Antibody Fv edits against a Sel1 repeat protein

The target is a Sel1 domain protein from Candidatus Methanomassiliicoccus intestinalis: MNFEELVKAAEEGDMNAGTTLGIMYLSGDEIAQDFEMALKYILPAAESGNEEAMFYLGGMFLNGMGVEADVAKAIEYFTIAAKAGYDSAQLLLGLAYLEGEGVEKNLETAEMWLTAAAEQGNEDAAFELENLKSLK

The starting Fv, with its heavy chain (HC) and light chain (LC) each numbered sequentially: VH: QVQLVQSGAEVKKPGASVKVSCKVSGYDMSDLATHWVRQAPGKGLEWMGGFYHVLELSIYAQKFQGRVTMTEDTSTDTAYMELSSLRSEDTAVYYCATGPRLRRYPRDLAPWGRGTLVTVSS VL: QSALTQPPSASGSPGQSVTISCTGTSSDGDRRKYASWYQQHPGKAPKLMIYEVSKRPSGVPDRFSGSKSGNTASLTVSGLQAEDEADYYCSSLSQITGIYVFGTGTKVTVL

Co-folded model of the target and the binder:
Amino acid sequence: MNFEELVKAAEEGDMNAGTTLGIMYLSGDEIAQDFEMALKYILPAAESGNEEAMFYLGGMFLNGMGVEADVAKAIEYFTIAAKAGYDSAQLLLGLAYLEGEGVEKNLETAEMWLTAAAEQGNEDAAFELENLKSLK
Amino acid sequence: QVQLVQSGAEVKKPGASVKVSCKVSGYDMSDLATHWVRQAPGKGLEWMGGFYHVLELSIYAQKFQGRVTMTEDTSTDTAYMELSSLRSEDTAVYYCATGPRLRRYPRDLAPWGRGTLVTVSS
Amino acid sequence: QSALTQPPSASGSPGQSVTISCTGTSSDGDRRKYASWYQQHPGKAPKLMIYEVSKRPSGVPDRFSGSKSGNTASLTVSGLQAEDEADYYCSSLSQITGIYVFGTGTKVTVL
């Protein structure tokens, strides 16, 4: 689907198209980076329950892309996406609990999220899970 | 052996943009994460941003958010850093450096390019 | 703020040891798990000397060593040689954000 087809689909309410288009605006690889446009497409998709959009909205708050950086808010979006099964959100939640960043440190909760992501084939989660187990 | 070859020195006026390139050879760029670090004359190292594999996006230091874009072209193994709305304080040597793309290979930034001098003057 | 604090200079005679500190704020404490050290000679790009607190890349002599205690990472250069005269920078990586922070830099002089 080309850029124009993505825009039309997103404007017609296709939340997967909106998420894809929003990520293109975040990356700036194929079209000029534009965080305001990224938010325009990602926010409605996230509000509709699209877990990838929730993950990237969390990423926008994590790095301050078109919004003021807010780690606690990023964690809220990652939590929703992680509960829906999005492996990258499960990884970031696991790291947050492992380090105590944005949440109170909790190794048991960290292991739970890292295990969930690793069981989906997330290699970074598997690596962090092995490191965590070596600390016990 | 991984080598990083940067584009040549640039002279720019305030308000312009600059795009610095960094060609990676001797290794597959898809296995590396490119970072950009600058150093103003007589000053220390300043991390500008780099590829963050968990998001599969480049992320930026807050100071540069909105002014910098970092992209990679895996078909040419070339990374780019574009800094817009240039000011005199953006005069610096701009380095590219690489690290592992996946966290399971947690080596830090090595190797580094030789640097690209960008001078911003009227 | 986002910089790690290092002493601006350190010195020693040939054969002596020099230790450089790298201290973050209390909120940065856990990020020192991934502290790295870079050597930079005048006009040259930085070179990675230590990563993950204490690991040496291939080709870095074992007289360069790293450690941490609490919120402070340290680089020790033992058996100081003339070529060790350079600027040294620490850095840290947040695993959550993916953000690097460099230290303020230390000029090492060999007397």

All structures and outcomes here are computed predictions, and none has been measured in an assay.

The first mutant is HC V54H/R104F. V54, in CDR-H2, rests against target L91 and L92, while R104, in CDR-H3, pairs with target E123 and lies against F127. The mutant is far inferior by the score, and the model cannot place it reliably. A polar ring beside two leucines and a lost salt bridge are both plausible causes.

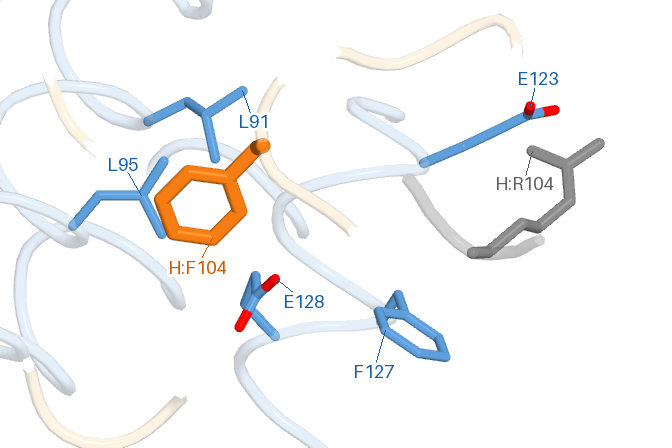
HC R104F, laid onto the parent pose near target E123 and F127, with the old side chain gray, the new one orange and target residues blue. Here and below, any dashes link polar atoms that lie close in one sampled model; the text goes by what most predictions agree on, which may be fewer bonds.

HC V54I with LC T97R changes the same valine and a CDR-L3 threonine that touches target L62. This is expected to enhance affinity, and the mutant becomes the parent sequence. Both new residues keep their predecessors' partners, but the pose shifts, bringing HC L102 onto target L91 and HC R103 and Y105 onto target F127. Isoleucine may fill the leucine patch better and arginine may suit this acidic target, though neither is tested alone.

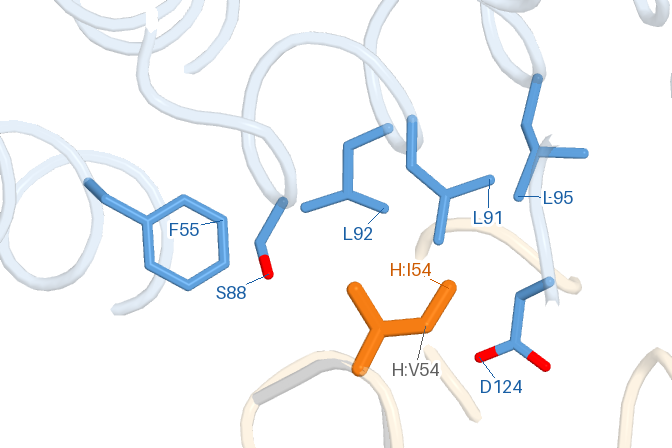
HC V54I beside target L91 and L92.

HC L57D comes with LC G29A/S94Y. HC L57, in CDR-H2, lies against target L26, S27 and Y56; LC S94, in CDR-L3, hydrogen-bonds to target E101; and LC G29, in CDR-L1, has no lasting contact. Predicted affinity is greatly reduced, and no dependable pose emerges. A carboxylate in place of a packed leucine is a likely liability, but the LC edits may contribute.

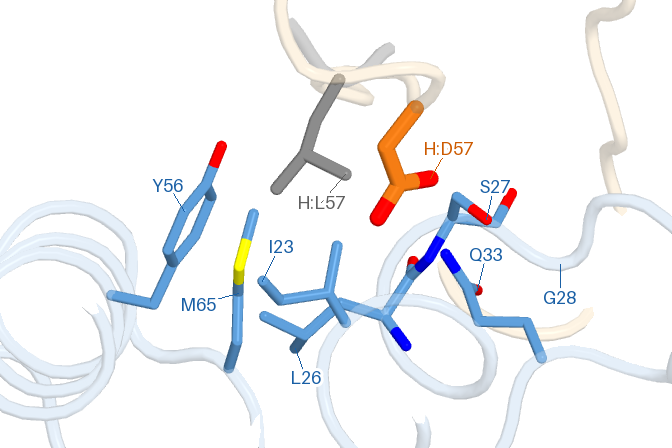
HC L57D, laid onto the parent pose near target L26, S27 and Y56.

HC E56F/L57V/L102H changes L57, its neighbor E56, which grazes target Y56, and CDR-H3 L102, which contacts target L91, D124 and E128. By the score it is inferior. F56 remains peripheral, V57 no longer reaches target Y56, H102 finds no stable partner, and HC R103 loses its salt bridges to target E123 and D124. Packing seems to be given up at two sites for little return.

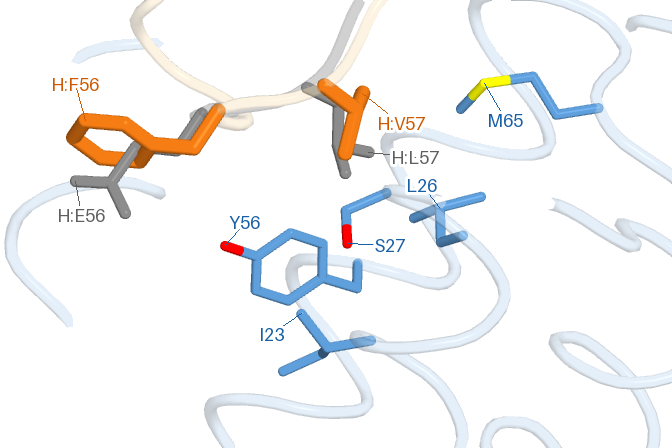
HC L57V and E56F near target L26, S27 and Y56.

HC I54F/L57D alters the residues covering target L91 and L92 and target L26, S27 and Y56. It is expected to reduce affinity sharply. In a shifted pose, F54 takes over target F55 and G59 from HC L55, which also loses its backbone hydrogen bond to target Y56, and D57 retains only target S27. The ring apparently displaces its own neighbor while the aspartate gives up hydrophobic contact.

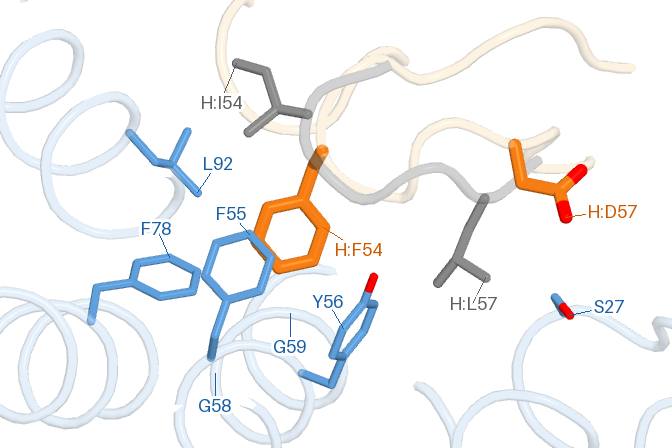
HC I54F and L57D near target S27, F55, G59 and L92.

In HC I54A/Y105F with LC Y34M, the isoleucine on target L91 and L92 changes along with two tyrosines. CDR-H3 Y105 lies on target F127 and hydrogen-bonds to N131, and CDR-L1 Y34 hydrogen-bonds to target E99. The mutant is much inferior by the score. A54 reaches only target L92, and both tyrosine replacements disengage. Alanine probably leaves the leucine patch underfilled, although the lost hydrogen bonds could also matter.

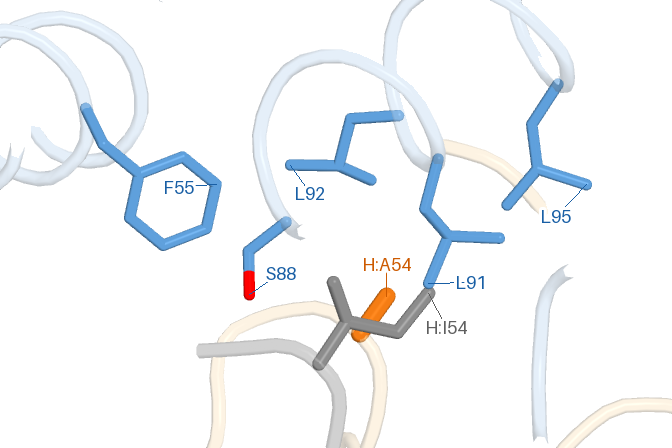
HC I54A near target L91 and L92.

HC Y52F with LC I96N replaces a CDR-H2 tyrosine that brushes target L92 and a CDR-L3 isoleucine nestled among target L92, L95, A96 and E101. Expected affinity falls steeply. The pose moves, F52 has no steady partner, and N96 merely skims target G64 and G66. The likelier cause is the polar amide, a poor fit for that largely hydrophobic site.

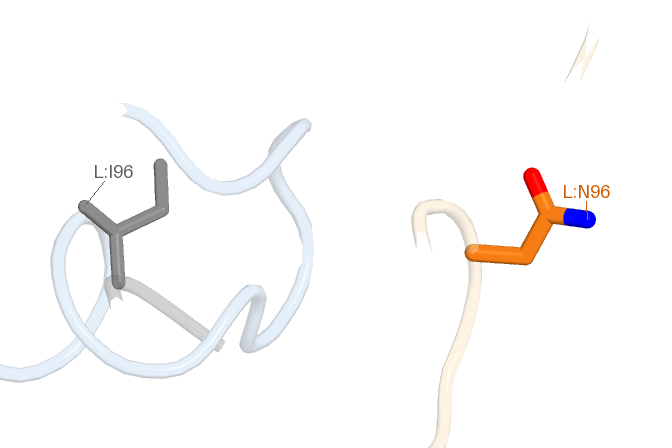
LC I96N, with the old binder laid onto the new pose and no target residue close enough to draw.

HC I59A with LC Y34W changes a CDR-H2 contact with target N63 and the tyrosine on target E99. This is expected to reduce affinity. A59 hardly reaches target N63, while W34 keeps a hydrogen bond to target E99 without the packing. HC R103 also trades salt bridges to target E123 and D124 for one to E128. Alanine may simply be too short here.

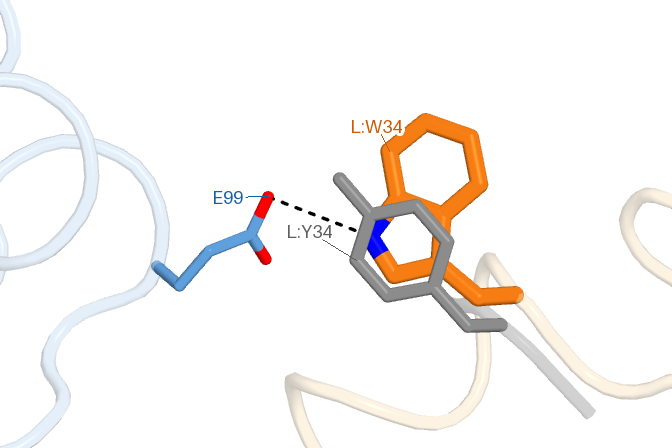
LC Y34W beside target E99.

HC R107H with LC I96V edits a CDR-H3 arginine paired with target E128 and the isoleucine on target L95 and A96. By the score it is level with the parent sequence, which is retained. H107 drops the salt bridge, though HC R104 gains one to target E123. V96 holds target L95, A96 and E101 and exchanges L92 for L62, suggesting that a smaller branched hydrophobe is adequate.

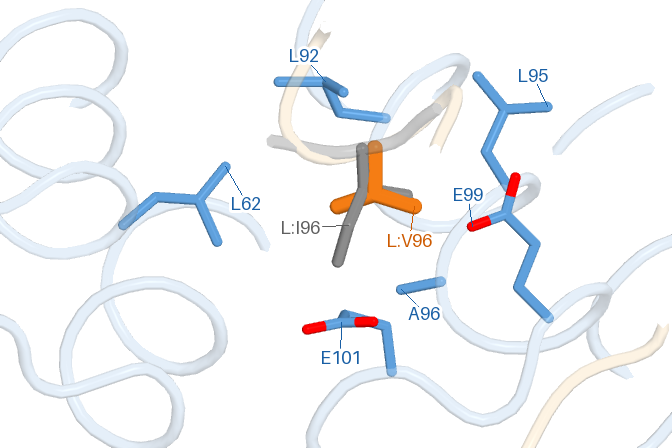
LC I96V among target L62, L95, A96 and E101.

HC Y105M with LC Y34W replaces the tyrosine on target F127 and N131 and the one on target E99. Predicted affinity is essentially unchanged, and the parent sequence stays. Neither new residue makes a lasting contact, so both tyrosines look dispensable. By inference, HC I54A and I59A become the stronger suspects in the earlier mutants that changed these tyrosines.

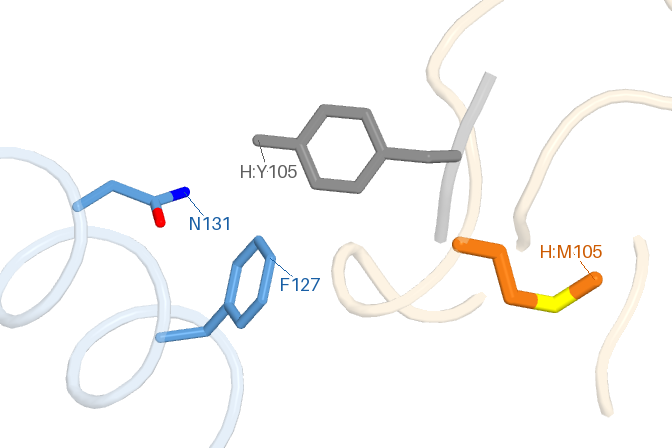
HC Y105M near target F127 and N131.

HC I59F/L102R with LC Q95R alters the isoleucine on target N63, the leucine on target L91, D124 and E128, and a CDR-L3 glutamine in faint contact with target L95 and E128. The mutant is superior by the score and becomes the parent sequence. HC F59 spans target L62, N63 and M65, and framework HC Y60 and Q62 gain hydrogen bonds to N63. HC R102 pairs with target E123 in place of HC R103, and LC R95 bridges target E99 and E128. Broader packing and complementary charge probably both help, but the credit cannot be divided.

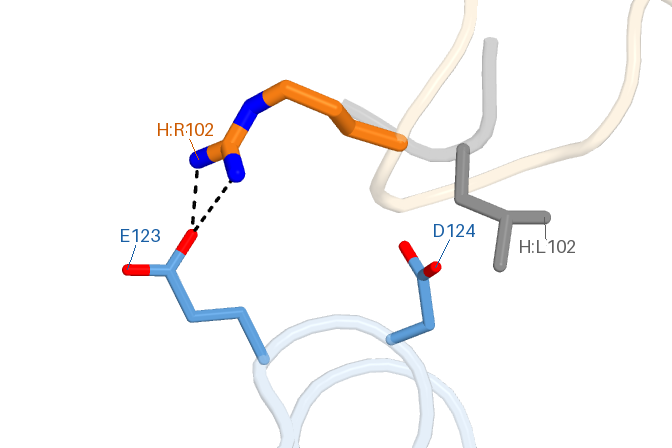
HC L102R near target E123 and D124, with the old binder laid onto the new pose.

HC I54L/F59Q changes the residues on target L91 and L92 and on target L62, N63 and M65. A large reduction in affinity is expected. L54 keeps both partners and adds target L95. Q59 hydrogen-bonds to target N63 but abandons L62 and M65, and HC Y60, Q62 and Q65 each lose a hydrogen bond to N63. That points toward the missing ring, without clearing the leucine.

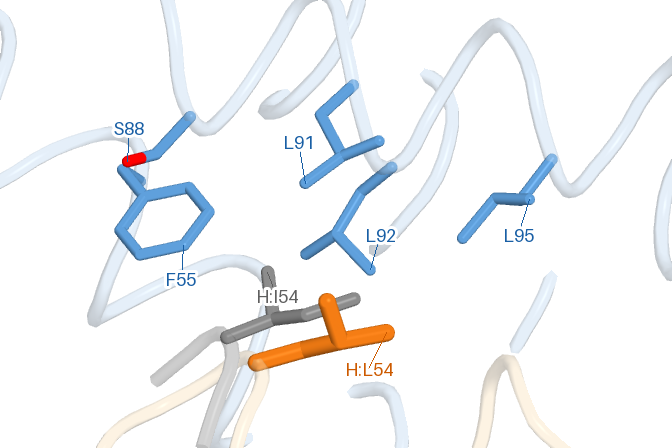
HC I54L near target L91, L92 and L95.

HC L55E comes with LC R95K/I99L. HC L55, in CDR-H2, sits against target F55, Y56 and G59, with a backbone hydrogen bond to Y56. LC R95 bridges target E99 and E128, and LC I99, in CDR-L3, grazes target N63. The result is far inferior by the score, with no trustworthy pose. The LC edits are conservative, so burying a charge against aromatic residues is the likeliest explanation.

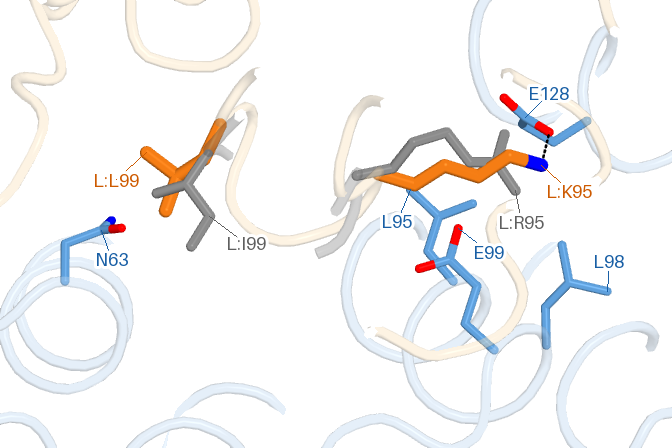
LC R95K and I99L near target N63, E99 and E128.

HC L55F/R103G/P106R changes that same leucine and two CDR-H3 residues: R103, whose backbone hydrogen-bonds to target D124, and P106, which has no regular partner. Expected affinity is about the same, and the parent sequence stands. HC F55 adds target L62, F78 and L92, G103 keeps the backbone bond, and R106 stays free. The extra packing may be offset as HC I54 loses target L92 and HC L57 loses target S27.

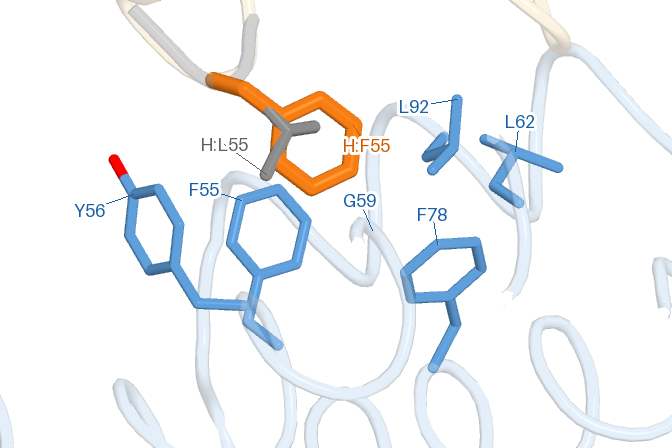
HC L55F among target F55, Y56, L62, F78 and L92.

HC L57T/F59I with LC R31K edits the leucine on target L26, S27 and Y56, the ring on target L62, N63 and M65, and a CDR-L1 arginine paired with target E101. It is expected to reduce affinity. K31 preserves the salt bridge. T57 hydrogen-bonds to the backbone of target L26 but loses Y56, I59 loses target L62, and hydrogen bonds from HC L55, Y60 and Q62 disappear. The smaller CDR-H2 side chains probably seat the loop less well.

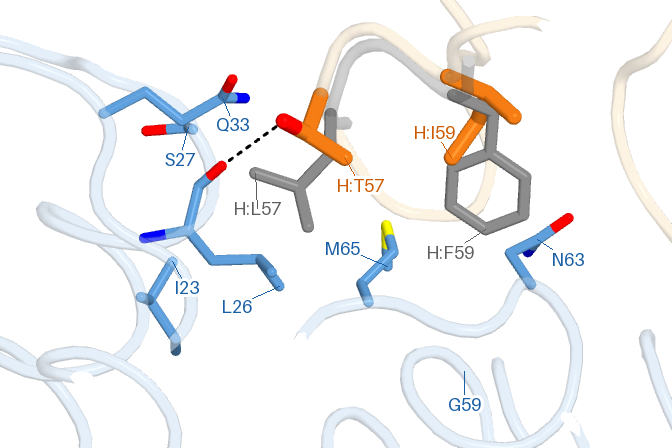
HC L57T and F59I near target L26, S27, N63 and M65.

The best design carries HC V54I/I59F/L102R and LC Q95R/T97R, and is far superior to the start by the score, with a confidently predicted interface: VH: QVQLVQSGAEVKKPGASVKVSCKVSGYDMSDLATHWVRQAPGKGLEWMGGFYHILELSFYAQKFQGRVTMTEDTSTDTAYMELSSLRSEDTAVYYCATGPRRRRYPRDLAPWGRGTLVTVSS VL: QSALTQPPSASGSPGQSVTISCTGTSSDGDRRKYASWYQQHPGKAPKLMIYEVSKRPSGVPDRFSGSKSGNTASLTVSGLQAEDEADYYCSSLSRIRGIYVFGTGTKVTVL

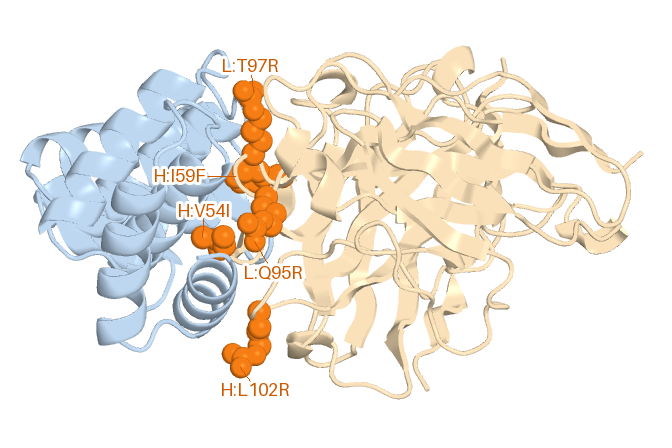
The final complex, with the target pale blue, the binder pale orange and the side chains that differ from the start as orange spheres.

The predictions favor a hydrophobic center flanked by positive charge, though every preference is inferred from combined edits. CDR-H2 does best with isoleucine at HC 54 on target L91 and L92, leucine or phenylalanine at HC 55 on target F55 and Y56, leucine at HC 57 on target L26, S27 and Y56, and phenylalanine at HC 59 across target L62, N63 and M65. Framework HC Y60, Q62 and Q65 add hydrogen bonds to target N63, and LC 96 suits isoleucine or valine against target L95 and A96. Arginines at HC 102 and LC 31, 95 and 97 meet the target's E123, E101, E99 and E128. The predictions argue against acidic or polar replacements at the hydrophobic positions, smaller residues at HC 57 and 59, and either alanine or a ring at HC 54.